The target was the lipocalin/cytosolic fatty-acid binding domain-containing protein of the firefly Photinus pyralis.

Target sequence: MVQITGKYKLQKCENASEFTNAIGVPAHADKLSDPGLEVNVTLDGKVYTFDYGFTRFRVMLDQEWIEPLIACPVKLKNTAKLDGNTLTVSTTADDGRYGTRVYDFTQKGFVQTLTVMNVTAKRHFARVN

Starting minibinder: GLSKKEILIYLLKEAIKNAEDKEIFDIILKEIKKILKKEKLDKELVSNVAYFVFRIKDTADLSNPNLKEVLKIYWEKAKKSGYAKALISQIFMQ

Computed backbone of the complex, before any changes:
């Protein structure tokens, strides 16, 4: 079992422009691939926290959680599964849209595969510590 | 000079930088509100507002009445223009 907790830095992103354009947020392309992005991953019980500094994303294993959006009434239903060194977060919006975030961890870092509907991007993070 | 759209995008970026300074943030939001009321949404504006929301959701005072009004104006315009479905994309940046 690879140690998932620790600090990581974004190295590269594949398909950022096509992905962000296809999902309607082309202004996000350079932010999705920002090489300055760092994340600190911690674990408390069954909750992984991905801390980007300005925001935190909490991943709750073995349960469903609802994430409200502050700009609109759409609600997001999230579930997460850890299978070996692969963390999968599945998200369903109440307007029928679906996506996943898959984090494949190794001793050197992780590859995040982002999928929304039929469009995919990958982000490669390297372990800093 | 700068178009109203360009000014709006600039103000959104400045609001992100100042999200933790309640007085400065509120001043910027008032200007955003004035311009946003008059602007037609396009894909670029939708993207920039979605990014703004993503960046301030954990740092700003979400009870700020000007923020609530800006988000309400944005949502009403997004519904009318067909951009409502873009609003969830920011979570996939995490």

All structures and binding outcomes here were computed, and none was measured experimentally.

The first variant combined p.Asn48His, in binder helix 3, with p.Leu87Tyr, in helix 5. Asn48 had grazed target Ala27, and Leu87 had rested on target Cys72. The predicted verdict was beneficial, and this became the parent sequence. His48 remained peripheral, but Tyr87 reached target Leu69, Cys72, Val74, Leu76 and Ala93 and hydrogen-bonded to Asp95. A hydroxyl-bearing ring suits a greasy patch with an acidic edge, making tyrosine the likelier contributor.

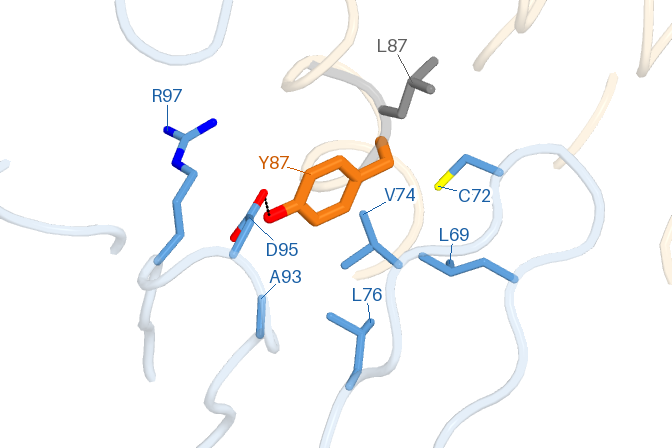
Binder p.Leu87Tyr beside target Leu69, Cys72, Val74 and Asp95, with the old side chain gray, the new one orange and target residues blue. The close-ups each come from a single predicted structure, whose polar contacts are dashed; a bond that most other predictions lack is treated as absent in the text.

Next came p.Val53Ser and p.Asp58Thr. Binder Val53 had lain against target Ile70 and Ala71, while loop residue Asp58 had hydrogen-bonded to target Thr55 and the Arg56 backbone. Applied to the parent sequence, the pair strongly disfavored predicted binding. Ser53 only skimmed its nonpolar neighbors, and Thr58 bonded to the target's Phe54 backbone instead. Lost hydrophobic cover and rearranged hydrogen bonds may both have mattered.

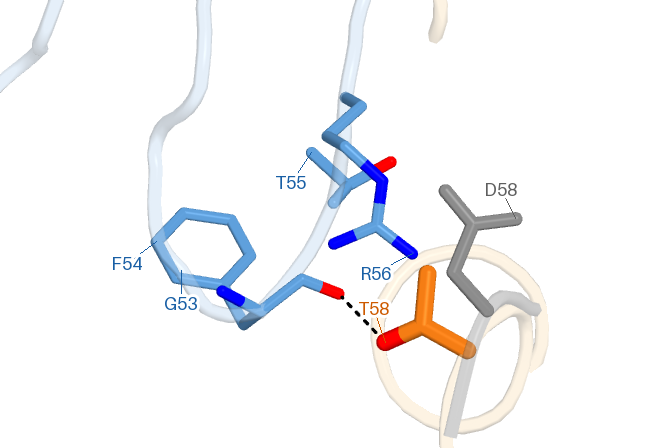
Binder p.Asp58Thr near target Phe54, Thr55 and Arg56.

The substitutions p.Ile56Trp and p.Asp58Asn altered a helix 3 residue that brushed target Ile70 and that same aspartate. This variant's modelled affinity decreased sharply. Trp56 gained no contacts, and Asn58 kept both hydrogen bonds but stopped packing against target Thr55. Binder Arg55 also left target Phe54, so added bulk or lost charge may have unsettled this edge.

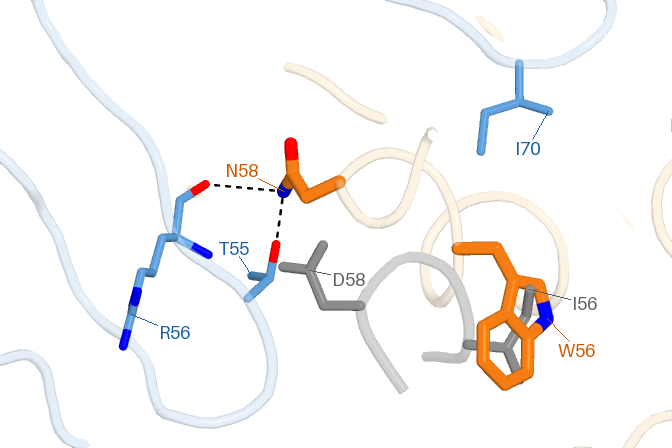
Binder p.Asp58Asn and p.Ile56Trp near target Thr55, Arg56 and Ile70, with the old binder overlaid on the new pose.

With p.Ile56Val, p.Asp58Glu and p.Tyr87Thr, those two binder positions changed again, along with the tyrosine spanning target Leu69 to Asp95. Predicted target engagement was greatly reduced. Val56 made no steady contact, Glu58 traded its hydrogen bonds for a salt bridge with target Arg56, and Thr87 reached only target Cys72. The new charge pair seemingly could not offset the other losses.

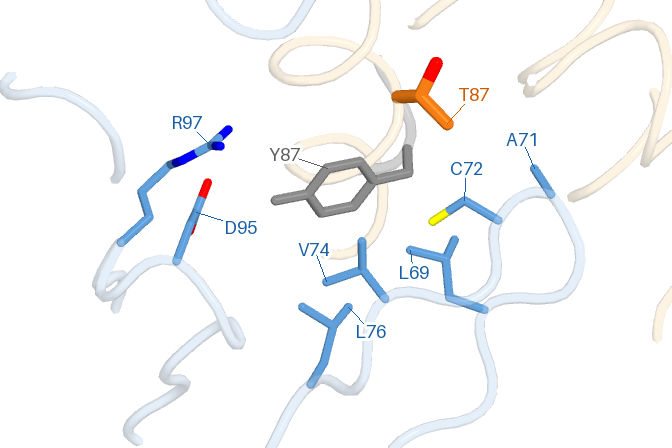
Binder p.Tyr87Thr near target Leu69, Cys72, Val74 and Asp95.

Another variant joined p.Leu71Val, p.Tyr87Arg and p.Phe92Gln. Leu71, in helix 4, had touched target Ile70; Tyr87 had covered its patch; and Phe92, in helix 5, had met target Phe19, Arg101, Leu114, Thr115 and Val116. The computed verdict was strongly detrimental. Val71 held its contact and added target Ala71, but Arg87 kept only target Leu69 and Cys72, and Gln92 only Val116. Flexible polar chains probably replaced the two rings poorly.

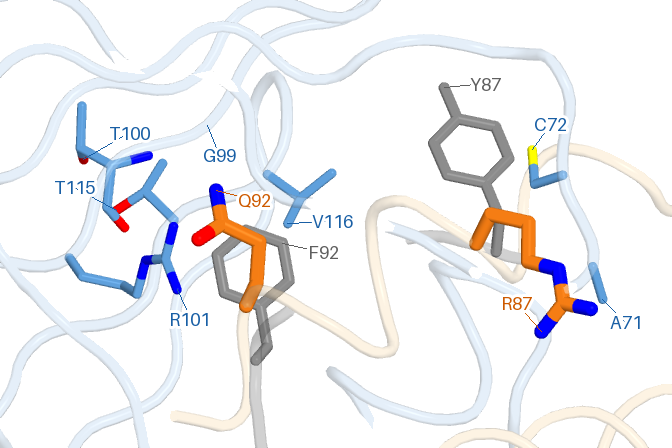
Binder p.Phe92Gln and p.Tyr87Arg near target Cys72, Arg101 and Val116.

The combination of p.Asp58Thr, p.Leu71Ala and p.Phe92Trp revisited the binder residues facing target Thr55, Ile70 and Phe19, respectively. It heavily disfavored modelled binding. Thr58 lost the bond to target Thr55, while Ala71 still touched target Ile70. Trp92 kept target Val116 but otherwise moved onto Thr91, Arg97 and Gly99, suggesting that the larger ring did not fit phenylalanine's seat.

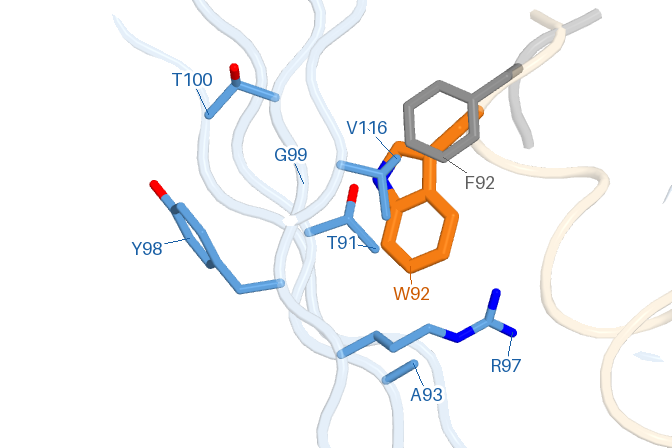
Binder p.Phe92Trp near target Thr91, Arg97, Gly99 and Val116.

In helix 3, p.Arg55Tyr and p.Lys57Arg replaced an arginine lying on target Phe54 and a lysine hydrogen-bonded to target Thr55. Predicted affinity fell steeply. Tyr55 preserved the packing, while Arg57 exchanged the hydrogen bond for contact with target Ile70 and a salt bridge to Glu67. Binder Tyr51 and Gln94 each lost a backbone hydrogen bond, hinting at a wider shift.

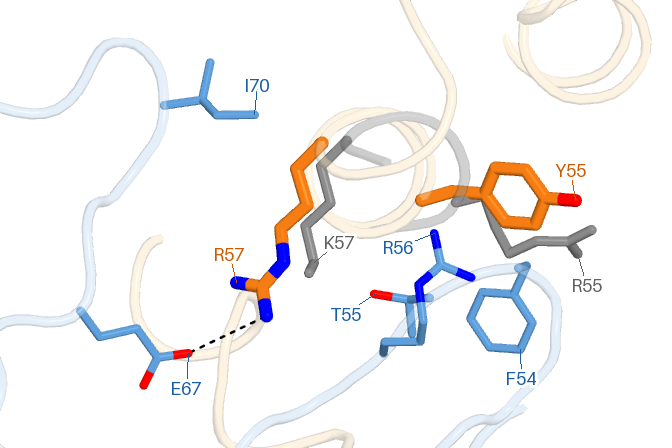
Binder p.Lys57Arg and p.Arg55Tyr near target Phe54, Thr55, Glu67 and Ile70.

Three side chains were shortened by p.Ala50Gly, p.Ile91Val and p.Gln94Asn. Ala50 had skimmed target His28, and Ile91 had contacted target Leu76 and Arg101. Terminal Gln94 had bonded to target Glu67 and, through its backbone, to Tyr52, Tyr103 and Gln112. Computed engagement improved, and all three entered the parent sequence. Gly50 grazed target Val25, Val91 met Glu67 and Leu76, and the Asn94 backbone bonded to Tyr52, Gln112 and Arg123. Binder Lys43 and Ser47 gained hydrogen bonds to target Asn21 and His28. Smaller residues may have allowed better seating, though none was tested alone.

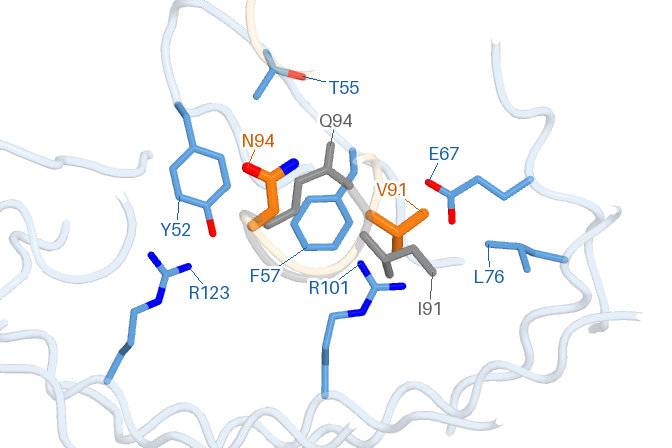
Binder p.Gln94Asn and p.Ile91Val near target Tyr52, Glu67, Leu76 and Arg123.

Then came p.Leu71His, p.Ile88Leu and p.Ser89Asp. Leu71 had touched target Ile70 and Ala71; in helix 5, Ile88 had met target Ile23 and Val116, and Ser89 had met Ile23 and Val25. The predicted verdict was severely detrimental. No reliable binding arrangement emerged, leaving the new contacts unknown. Placing a charge against nonpolar side chains at position 89 was one plausible cost.

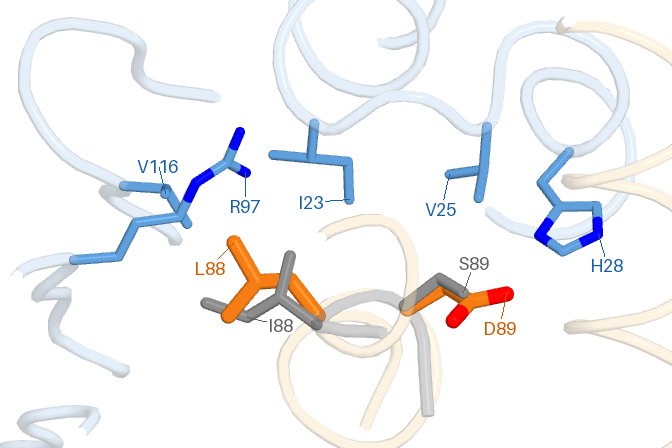
Binder p.Ile88Leu and p.Ser89Asp near target Ile23, Val25 and Val116.

The next variant carried p.His48Gln, p.Ser89Tyr and p.Phe92His. His48 had leaned on target His28, Ser89 on Ile23 and Val25, and Phe92 on a broad pocket including Phe19, Ile23 and Gly99. Together they strongly disfavored predicted binding. Gln48 shifted to target Ala27, Tyr89 left Val25 for Arg97 and Val116, and His92 retained only Arg101 and Val116. The smaller, more polar ring probably filled the pocket less well.

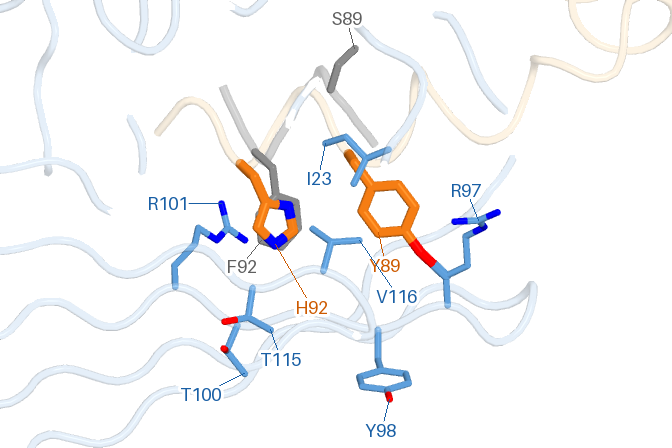
Binder p.Phe92His and p.Ser89Tyr near target Ile23, Arg97, Arg101 and Val116.

The pair p.Phe54Tyr and p.Ile88Leu changed a helix 3 ring resting on target Phe54 and Thr55, and the isoleucine beside target Ile23 and Val116. Modelled affinity increased, and both joined the parent sequence. Tyr54 kept the same partners and Leu88 only target Ile23, so their own contacts did not explain the gain. Binder Lys85, however, gained a hydrogen bond to the target's Asn21 backbone. Leucine was evidently tolerable at 88, pointing to its companions in the earlier variant.

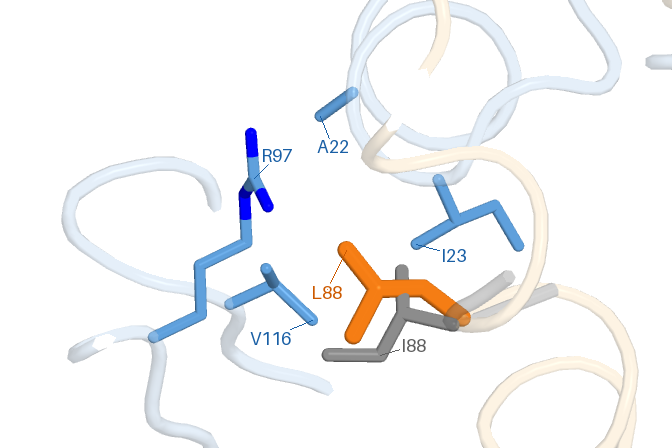
Binder p.Ile88Leu near target Ala22, Ile23 and Val116.

Charges were altered by p.Lys13Glu, p.Glu20Arg and p.Gln90Glu. Binder Lys13, in helix 1, and Glu20, in a loop, had lacked steady target contacts; Gln90, in helix 5, had touched target Leu69 and bonded to the Ile70 backbone. Predicted engagement was comparable, and the parent sequence stayed. Glu13 remained unengaged, and Arg20 only brushed target Gly53 and Phe54. Glu90 kept glutamine's contacts and added a bond to the target's Ala71 backbone, suggesting that either side chain could serve.

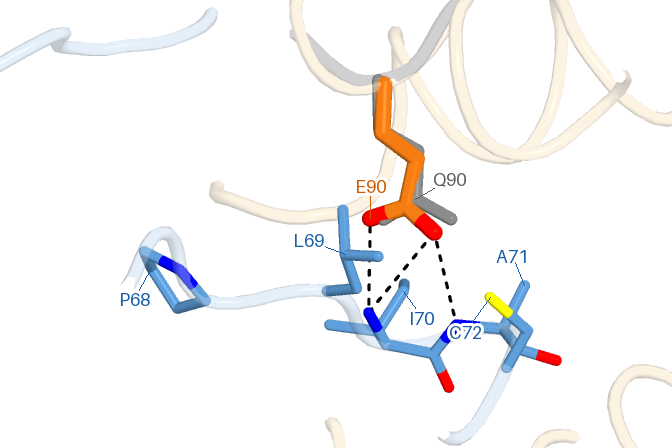
Binder p.Gln90Glu near target Leu69, Ile70 and Ala71.

With p.Tyr54Leu and p.Tyr87Phe, the binder lost one tyrosine facing target Phe54 and Thr55 and another bonded to target Asp95. The computed verdict was strongly detrimental. Leu54 retained only target Phe54, and Phe87 contacted just target Ala71 and Cys72. The missing hydroxyl may have held that ring across its patch, although the change at 54 could share responsibility.

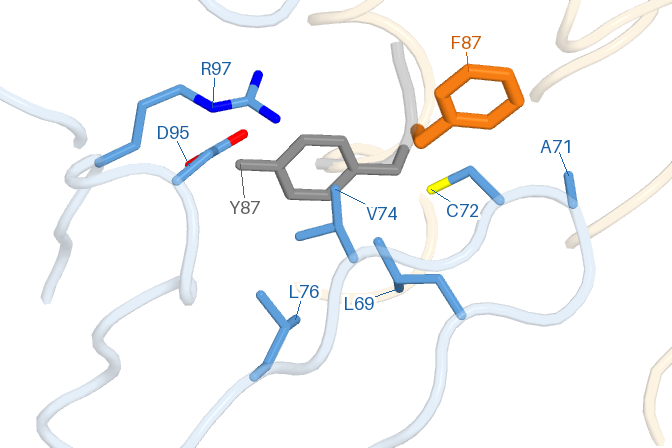
Binder p.Tyr87Phe near target Ala71, Cys72 and Asp95.

Another variant paired p.Leu62Trp with p.Met93Asp. Loop residue Leu62 had touched target Ile70, while Met93, ending helix 5, had nestled against target Ile23, Lys31 and Leu32. The pair greatly disfavored predicted binding, and the complex could not be modelled with confidence. Burying aspartate among largely hydrophobic neighbors was probably costly, and tryptophan may have crowded the loop.

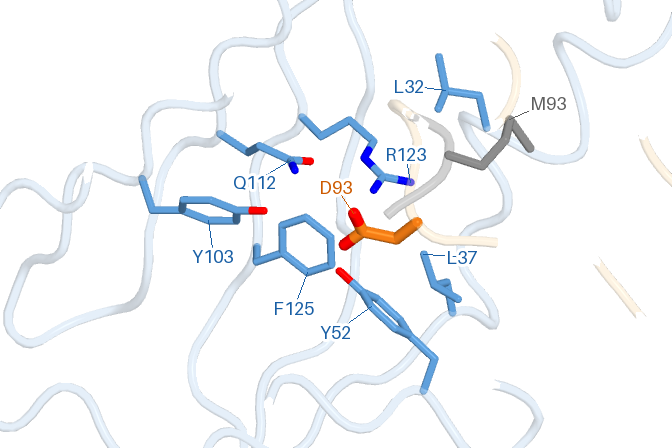
Binder p.Met93Asp near target Leu32, Tyr52 and Arg123, with the variant overlaid on the earlier design's pose.

The substitutions p.Leu71Trp and p.Gln90Leu replaced the leucine touching target Ala71 and the glutamine bonded to the target's Ile70 backbone. Expected affinity dropped markedly. Trp71 contacted target Ile70 and Ala71, while Leu90 kept target Leu69 but could not form the hydrogen bond. Binder Ser47 also lost bonds to target Val25 and His28, so the extra hydrophobic surface seemingly disturbed the fit.

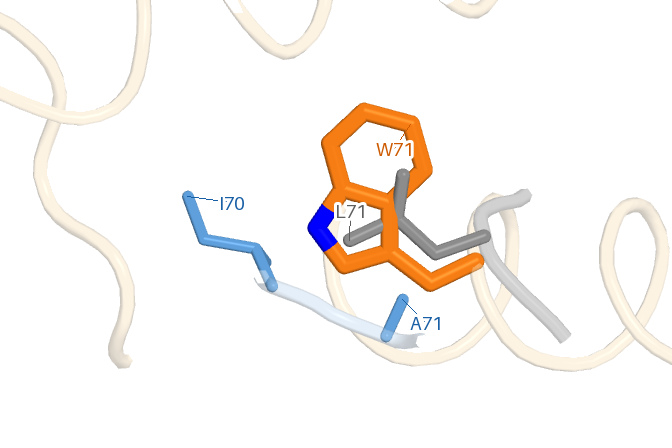
Binder p.Leu71Trp beside target Ile70 and Ala71.

Next were p.Lys43Arg, p.Leu71Gly and p.Asn94Pro. Lys43, in helix 3, had contacted target Asn21 and Pro26, Leu71 had touched target Ala71, and the Asn94 backbone had bonded to target Tyr52, Tyr103 and Gln112. Modelled engagement was much reduced. Arg43 preserved its contacts, Gly71 scarcely reached the target, and Pro94 kept the Tyr52 bond but swapped the other two for Arg123. Glycine may have loosened helix 4, and proline may have constrained the terminus.

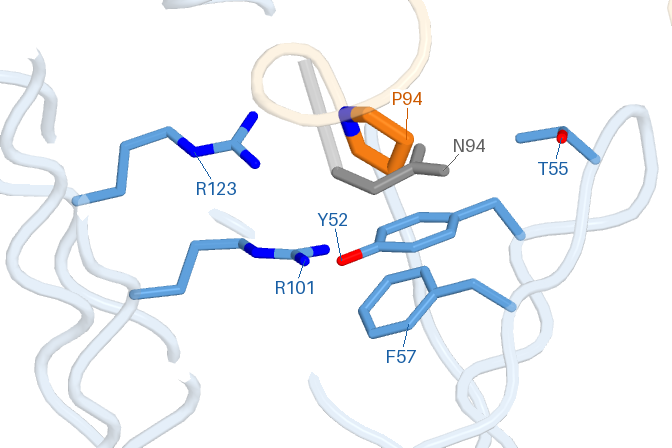
Binder p.Asn94Pro near target Tyr52, Thr55, Phe57 and Arg123.

In helix 5, p.Lys85Thr and p.Gln90Val replaced residues hydrogen-bonded to the target backbone at Asn21 and Ile70, respectively. The predicted verdict was heavily detrimental. Both bonds vanished, leaving Thr85 against only target Arg97 and Val90 against target Leu69. These short, branched side chains probably lacked the necessary reach and polar tips, and they generally suit helices less well.

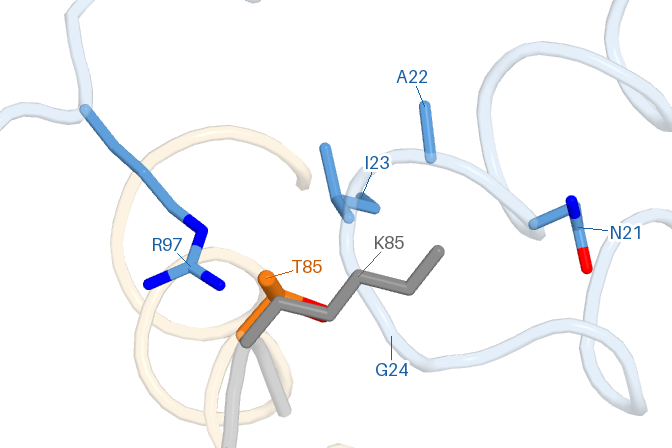
Binder p.Lys85Thr near target Asn21, Ala22, Gly24 and Arg97.

The best design carried p.Asn48His, p.Ala50Gly, p.Phe54Tyr, p.Leu87Tyr, p.Ile88Leu, p.Ile91Val and p.Gln94Asn. It was predicted to bind far better than the start, with a confidently modelled interface.

Final sequence: GLSKKEILIYLLKEAIKNAEDKEIFDIILKEIKKILKKEKLDKELVSHVGYFVYRIKDTADLSNPNLKEVLKIYWEKAKKSGYAKAYLSQVFMN

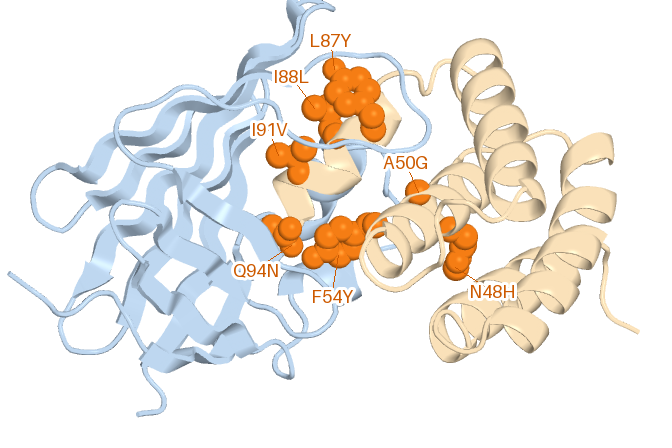
The whole final complex, with the target pale blue, the binder pale orange and side chains differing from the start as orange spheres.

Although substitutions were always tested in groups, the predictions favored a consistent pattern. In binder helix 5, they favored tyrosine at 87 to cover the target's Leu69 patch and reach Asp95, phenylalanine at 92 near target Phe19 and Val116, and methionine at 93 against target Leu32. They also favored aliphatic residues at 88 and 91, a small serine at 89, long polar side chains at 85 and 90, and a terminal asparagine bonding through its backbone.

Elsewhere in the binder, they favored Lys43, Ser47 and His48 along target Asn21 to His28, an aromatic ring at 54 and Lys57 and Asp58 around target Thr55, and medium-sized hydrophobic residues at 53, 62 and 71 around target Ile70 and Ala71. They argued against placing charges on nonpolar surfaces, enlarging side chains to tryptophan, and trading established hydrogen bonds for salt bridges or extra hydrophobic contact.